Shaping a nanobody against an Mrr-like N-terminal domain

A tryptophan on a helix is the landmark of this site, offering a broad aromatic face beside a loop that carries a leucine between two glycines. The target is a restriction system protein from Bacillota containing an Mrr-like N-terminal domain, and the binder is a nanobody. Every structure and binding outcome here is a computed prediction, not a measurement.

Target sequence: MKKMYFPSNGMLEEAVIKSLELLGGTATTKQINQKVIEVLELPDEVVQLEDESGLGTKLNYRLRWARTNLKSKGKIKNVSKGTWCLS

Starting nanobody: EVQLVESGGGLVQPGGSLRLSCAASGFTFSSGDRIGWVRRAPGKGEELVARLTLSDGATYYADSVKGRFTISADISKNTAYLQMNSLRVEDTAVYYCARAQKTPSGRLVDGIWGQGTLVTVSS

The two are predicted to dock like this:
Amino acid sequence: MKKMYFPSNGMLEEAVIKSLELLGGTATTKQINQKVIEVLELPDEVVQLEDESGLGTKLNYRLRWARTNLKSKGKIKNVSKGTWCLS
Amino acid sequence: EVQLVESGGGLVQPGGSLRLSCAASGFTFSSGDRIGWVRRAPGKGEELVARLTLSDGATYYADSVKGRFTISADISKNTAYLQMNSLRVEDTAVYYCARAQKTPSGRLVDGIWGQGTLVTVSS
Repeated sequence: MKKMYFPSNGMLEEAVIKSLELLGGTATTKQINQKVIEVLELPDEVVQLEDESGLGTKLNYRLRWARTNLKSKGKIKNVSKGTWCLS
Repeated sequence: EVQLVESGGGLVQPGGSLRLSCAASGFTFSSGDRIGWVRRAPGKGEELVARLTLSDGATYYADSVKGRFTISADISKNTAYLQMNSLRVEDTAVYYCARAQKTPSGRLVDGIWGQGTLVTVSS
């Protein structure tokens, strides 16, 4: 079987920042996640990989933690529940 | 406004117990759902602690918590729980509740996550 590529944690964090920039600096979680797929040109087979936790897609799981890490670093913040902006 | 809200965290001594709650609002837990608890300890990565599949009641527990933690749900209250007994210092973490589901075709739907509740186990 072909080895499937999955972005590193660093690549996902950079893609979140880039996505927010392209979305005008503020966006919902759903908008960010979709834009990351576009920015990184992820094929559907990567997007639909299930996480080992069984709690959804690997991409959604990793992006959730990427946003948490960026928030702790002061790079993004919540403007309201489910809505993020660049700091 | 779809959300999960965790509660029940706090400071507890080793050997103690806590019950975490995860209340859903804006949607109702259904048989297509999996509910999970994930924790993130200082200096460590994320760890799946427990998962409950609502359709058949199947559970998963991390080896580190087996026999001590119990996941459950009360559908009438739209709330999931994590009962944590015999707590250890190593259980100190922020605990997050999540809900995932699949469409009938098997496609994965974006998960819903709570904000987290802090559990500190310390003398």

Numbering runs sequentially along each chain and follows no antibody scheme. At the start, the binder's framework residues Val38, Arg40, Glu46, Tyr96 and Trp113 gather around target Trp65, while its three variable loops, CDR1 to CDR3, mainly face the target stretch from Gln48 to Thr57. Each variant is made from, and compared with, the best design so far, called the template. All edits are to the binder.

Checked in silico, Gly111→Tyr looks like a large downgrade. This CDR3 glycine has no lasting contact with the target, and with tyrosine in its place the binder cannot be positioned reliably. A plausible inference is that a bulky ring does not fit here.

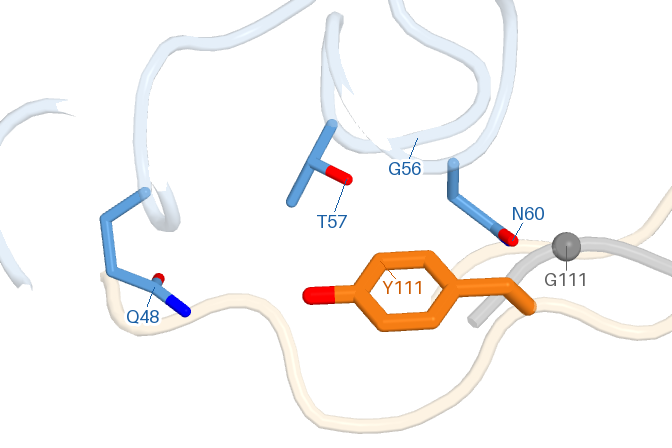
Gly111→Tyr, with the old side chain in gray, the new one in orange, and target Gln48, Gly56, Thr57 and Asn60 in blue. Dashes in these pictures mark polar contacts in a single prediction; the text follows the consensus of the predictions, so the two can differ.

Ala100→Val is a predicted improvement and becomes the template. Both side chains rest against target Leu55 from CDR3, and valine's extra methyl groups may fit that nonpolar neighbor more snugly. The gain comes even though binder Tyr96 loses contact with target Arg64 and binder Arg107 loses its salt bridge to target Asp44.

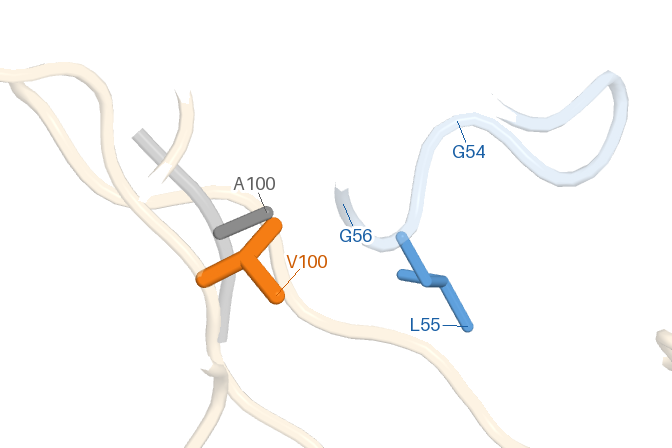
Ala100→Val beside target Gly54, Leu55 and Gly56.

Against the template, Ser30→Thr is predicted to leave binding about the same. Neither residue at this CDR1 position keeps contact with the target, so the added methyl presumably has nothing to work on. The edit is not kept.

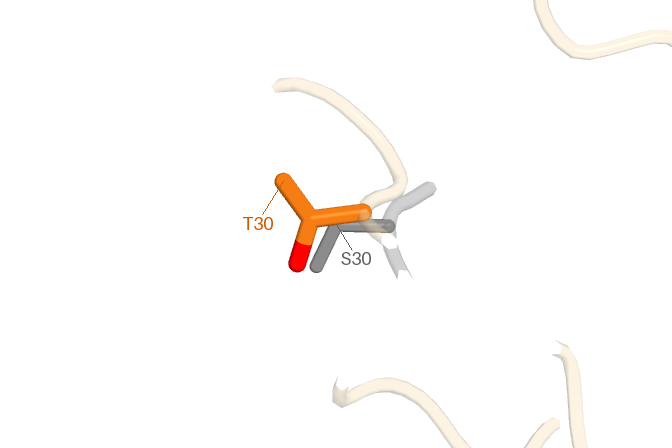
Ser30→Thr, with no target residue near enough to draw.

Val100→Gly + Arg107→Ser + Leu108→Tyr, all in CDR3, looks like a downgrade in the computation and is dropped. Glycine only grazes target Leu55, and serine trades a faint contact with target Gln48 for one with Glu50. Where leucine sat against target Glu50 and Gly56, tyrosine brushes loosely along the loop. Binder Leu48 and Arg51 also lose contacts with target Leu55 and Gly54, respectively. Looser packing is a reasonable explanation, though no single edit can be blamed.

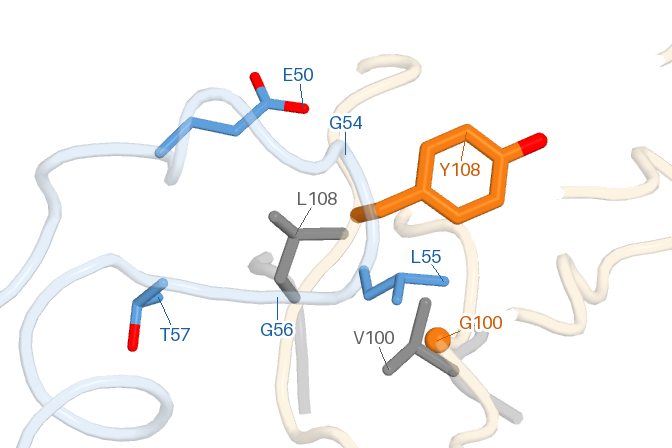
Leu108→Tyr and Val100→Gly with target Glu50 and Gly54 through Thr57.

Asp110→Gln is expected to be a setback, so the aspartate stays. In the template, this CDR3 residue lies against target Asn60 and hydrogen bonds to it. The longer, neutral glutamine only skims target Thr29, Lys30, Asn33 and Asn60, suggesting that a short carboxylate is better placed to accept a bond from the asparagine's amide.

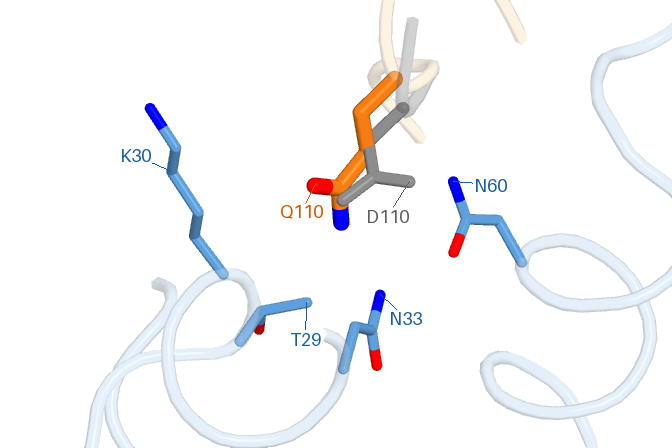
Asp110→Gln among target Thr29, Lys30, Asn33 and Asn60.

Arg107→Lys + Leu108→Val is predicted to bind much as the template does, and is not adopted. Lysine retains the positive charge and the glancing contact with target Gln48, while valine covers target Glu50 and Gly56 as leucine did. Both chemistry and contacts are conserved.

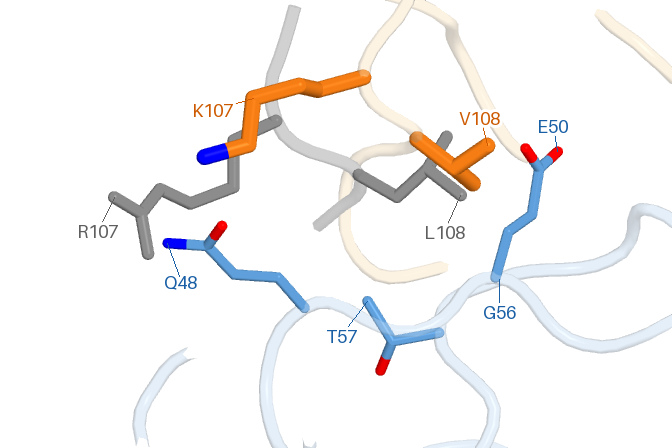
Leu108→Val and Arg107→Lys near target Gln48, Glu50, Gly56 and Thr57.

Modelled together, Arg34→Glu + Arg51→Asp look like a severe downgrade. The template's Arg34, in CDR1, and Arg51, in CDR2, hydrogen bond to the backbone of target Gly54 and Ser53, respectively. The variant yields no dependable arrangement of the complex. Carboxylates cannot donate bonds to backbone carbonyls, and they may also be repelled by target Glu50 and Glu52.

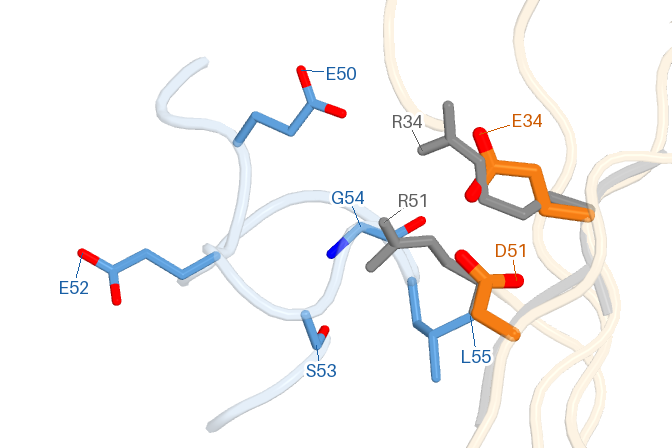
Arg51→Asp and Arg34→Glu laid onto the template's pose, with target Glu50 and Glu52 through Leu55.

Arg51→Leu + Arg107→Lys + Leu108→Asp is predicted to be a major setback, again without a trustworthy placement. A leucine side chain cannot reproduce arginine's bond to target Ser53, and aspartate would bring negative charge to a position that lay against target Glu50. Either could contribute, whereas the lysine was tolerated in an earlier variant.

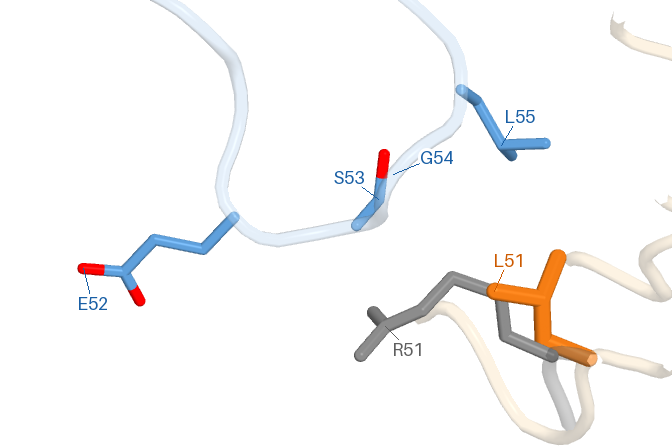
Arg51→Leu with target Glu52, Ser53, Gly54 and Leu55.

Against the template, Val100→Phe + Arg107→Leu + Asp110→Asn is predicted to give a far poorer binder. The original residues meet target Leu55, Gln48 (lightly) and Asn60, but the new complex is too uncertain to read. Phenylalanine might crowd the loop, and asparagine might weaken the bond to target Asn60, but these effects cannot be separated.

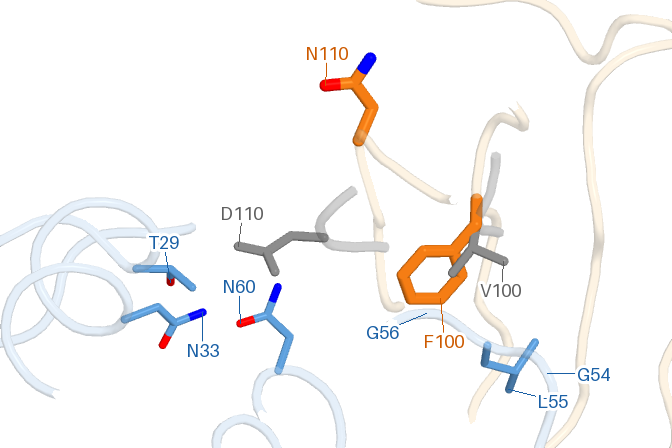
Val100→Phe and Asp110→Asn with target residues including Asn33, Leu55 and Asn60.

In silico, Arg51→His + Arg107→Thr + Asp110→Asn looks like a steep downgrade, and the template stands. The shorter histidine scarcely reaches target Ser53, losing arginine's backbone bond and its packing against Gly54 and Leu55. Neither Thr107 nor Asn110 of the binder stays in touch with the target. Losing polar anchors at both target Ser53 and Asn60 probably contributes.

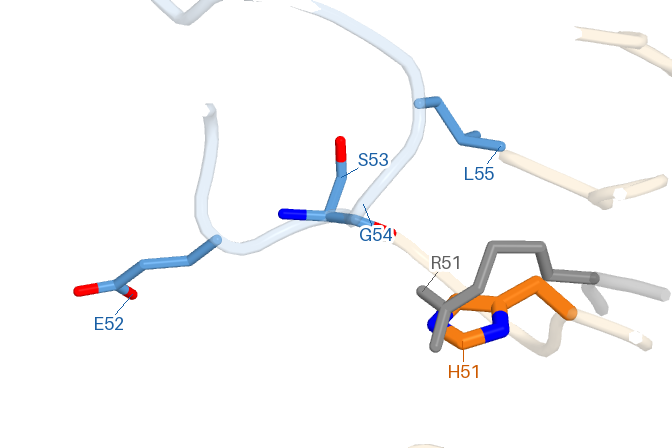
Arg51→His beside target Glu52 through Leu55.

Thr53→Asp + Leu108→Tyr + Val109→Thr is a computed improvement, and all three edits enter the template. Binder position 53, in CDR2, has no regular target partner before or after. Tyrosine takes over leucine's contacts with target Glu50 and Gly56, threonine gains a light touch on Gly56, and binder Leu48 parts from target Leu55. These small shifts do not explain the gain. Notice that the same tyrosine appeared earlier in a losing variant, alongside different edits.

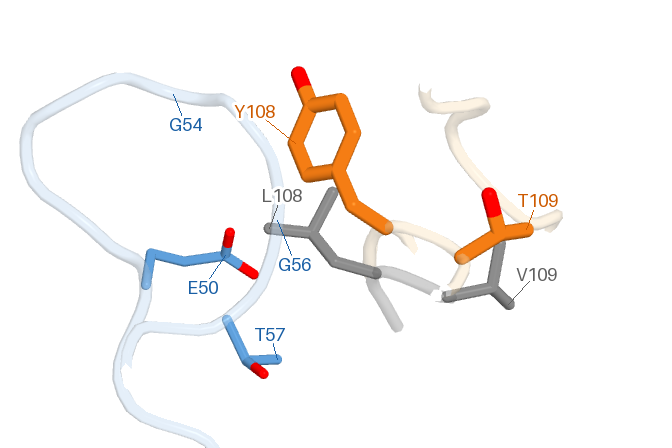
Leu108→Tyr and Val109→Thr near target Glu50, Gly54, Gly56 and Thr57.

Against this new template, Arg34→Ser is predicted to leave binding essentially unchanged, and is not kept. Arginine bonds to the backbone of target Gly54 and leans on Leu55, whereas serine merely brushes Gly54. Gains elsewhere may compensate: binder Leu48 returns to target Leu55, and binder Lys102 and Arg107 form salt bridges with target Glu50 and Asp44, respectively.

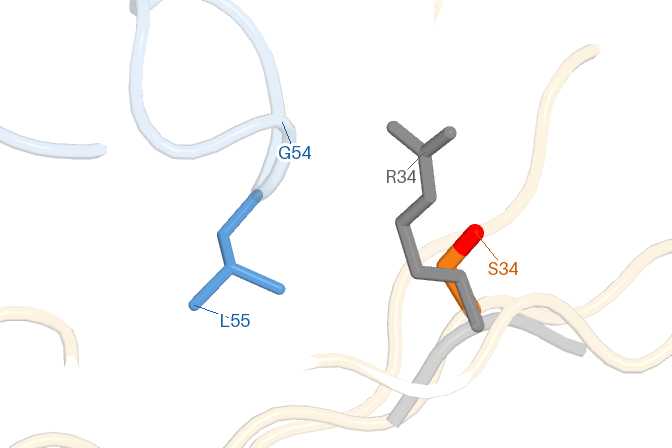
Arg34→Ser beside target Gly54 and Leu55.

Checked computationally, Arg51→Ser looks like a large downgrade. Serine keeps neither the bond to the backbone of target Ser53 nor the contact with Leu55, presumably because it is too short. Made alone, this edit isolates the importance of binder Arg51, which the combined edits could only suggest.

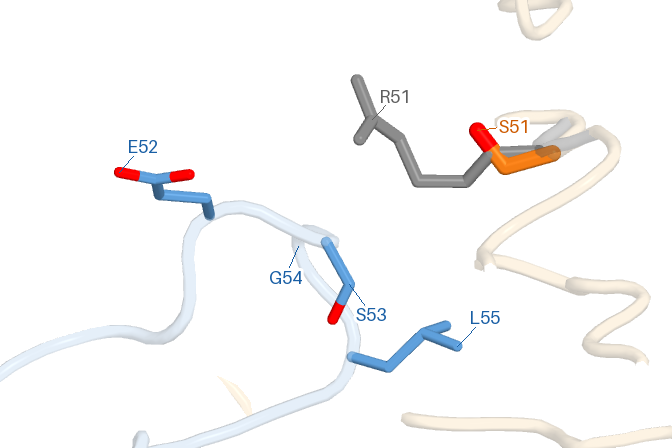
Arg51→Ser with target Glu52, Ser53, Gly54 and Leu55.

Arg34→Pro is expected to be a major setback. Like serine, proline gives up arginine's contacts and only grazes target Gly54, so that loss alone cannot account for the result. Its ring restricts the backbone and removes an amide hydrogen, which may distort the binder locally. Some contacts appear elsewhere, but binder Gly114 loses its backbone bond to target Arg64, and binder Glu1 leaves target Lys81.

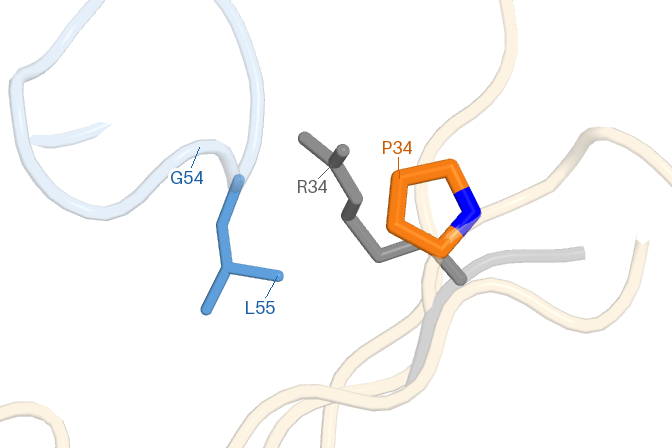
Arg34→Pro next to target Gly54 and Leu55.

Arg34→Gln + Tyr108→Glu + Asp110→Ser is predicted to bind far more poorly than the template. Glutamine loses the bond to target Gly54, and serine the bond to target Asn60. Glutamate stays on target Gly56 and bonds to the backbone of Thr57, but no longer contacts Glu50, perhaps through charge repulsion. The share of each edit is unknown.

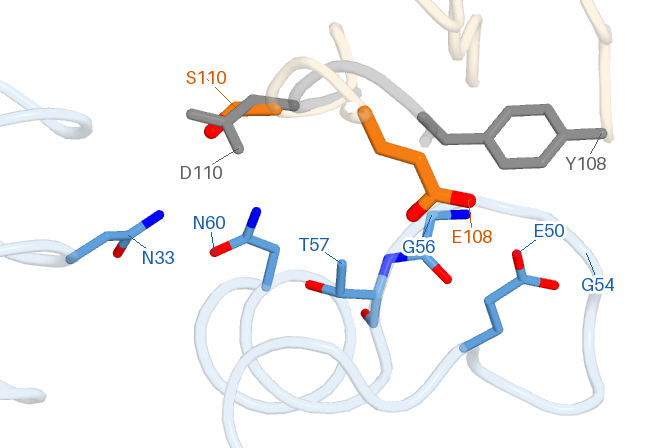
Tyr108→Glu and Asp110→Ser with target residues including Glu50, Gly56, Thr57 and Asn60.

When modelled, Val100→Ala + Tyr108→Leu looks like a sharp downgrade. Both edits restore starting residues, and local contacts survive: alanine meets target Leu55, and leucine meets target Glu50, Gly56 and now Gly54. The losses lie elsewhere, as binder Arg34 leaves target Leu55 and binder Glu1 and Trp113 let go of target Lys81. One or both of the larger side chains may help seat the whole binder, and both stay.

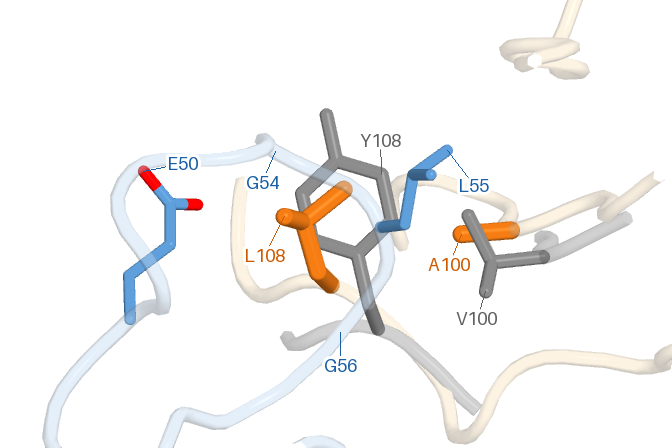
Tyr108→Leu and Val100→Ala near target Glu50, Gly54, Leu55 and Gly56.

Val100→Ser + Pro104→Arg + Arg107→Lys is a predicted wash and is not carried forward. Serine still lies against target Leu55, CDR3 position 104 stays out of the interface, and lysine swaps arginine's hold on target Gln48 for contact with Glu50. Binder Arg51 slips off target Leu55, but binder Gly111 gains a backbone bond to it, and binder Asp110 settles against target Asn60. In this company, at least, valine is replaceable.

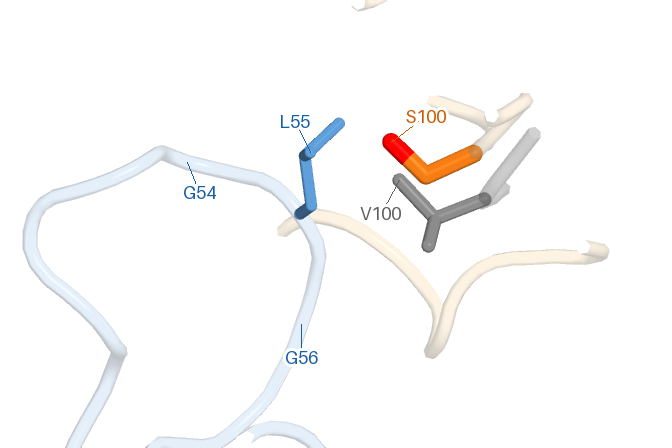
Val100→Ser with target Gly54, Leu55 and Gly56.

Against the template, Arg51→Gln is predicted to give a poorer binder, so arginine remains. Glutamine keeps the hydrogen bond to the backbone of target Ser53, which may be why it costs less than serine. It lacks arginine's contact with target Leu55, as well as its reach and positive charge beside an acidic loop, and any of these could matter.

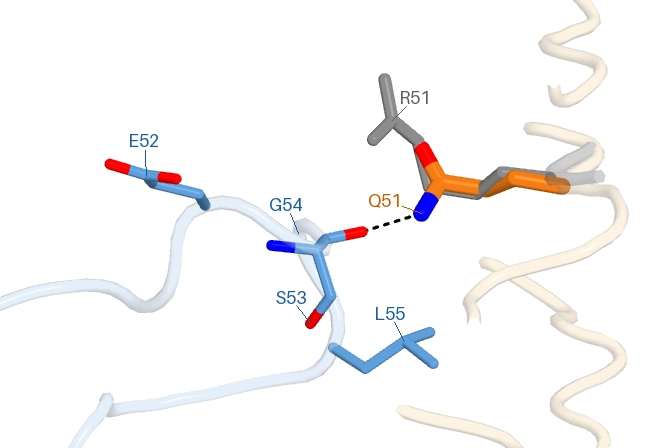
Arg51→Gln alongside target Glu52 through Leu55.

Checked in silico, Gln101→Arg + Gly111→Ala looks like an upgrade, and both CDR3 edits join the template. Position 101 makes no persistent target contact with either residue, while alanine just reaches target Leu55 from the position where tyrosine fared so badly. Binder Arg107 gains a salt bridge to target Glu50, although binder Arg51 loses target Leu55 and binder Glu1 and Trp113 lose target Lys81. The small methyl group or the added positive charge could be helping, but neither is tested alone.

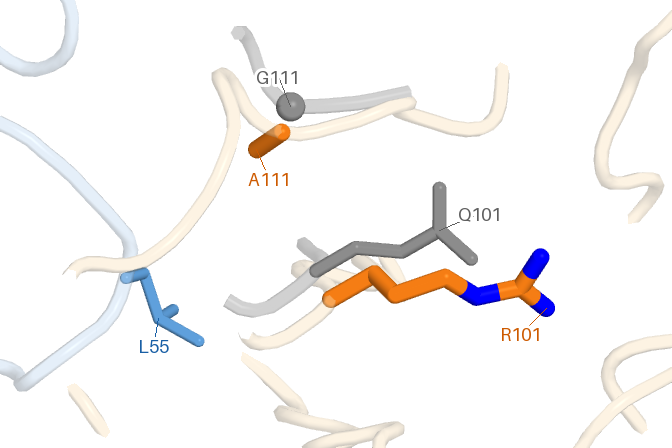
Gly111→Ala and Gln101→Arg with target Leu55.

This variant is the best overall and is predicted to bind far better than the starting nanobody. It carries Thr53→Asp + Ala100→Val + Gln101→Arg + Leu108→Tyr + Val109→Thr + Gly111→Ala.

Final nanobody: EVQLVESGGGLVQPGGSLRLSCAASGFTFSSGDRIGWVRRAPGKGEELVARLDLSDGATYYADSVKGRFTISADISKNTAYLQMNSLRVEDTAVYYCARVRKTPSGRYTDAIWGQGTLVTVSS

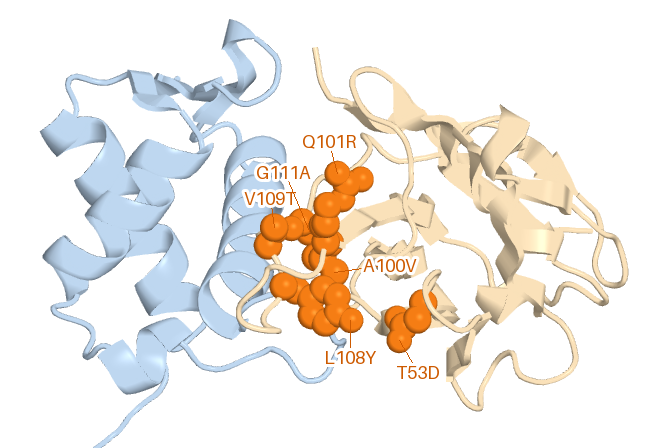
The final complex, with the target in pale blue, the binder in pale orange, and side chains that differ from the start as orange spheres.

The predictions favor a binder that covers the target's helical face with its framework and holds the neighboring loop with its CDRs. Binder Val38, Arg40, Glu46, Tyr96 and Trp113 surround target Trp65 and extend to Tyr61, Arg64 and Asn69, though no variant tests alternatives there. The clearest polar preferences are for a long, positive hydrogen bond donor, Arg51, reaching the backbone of target Ser53, and a short acid, Asp110, facing target Asn60.

Near target Leu55, the predictions favor compact binder side chains: valine over alanine at 100, and a small residue at 111. Position 108 suits an uncharged side chain against target Glu50 and Gly56, with tyrosine in the best combination. Binder Arg34 and Arg107 add polar contacts but tolerate some substitutions. The changes to avoid are replacing Arg51 or Asp110, proline at 34 and a bulky ring at 111. On the weaker evidence of combined edits, the predictions also disfavor glycine or phenylalanine at 100, and acids at 34 or 108, where the binder faces the target's acidic loop.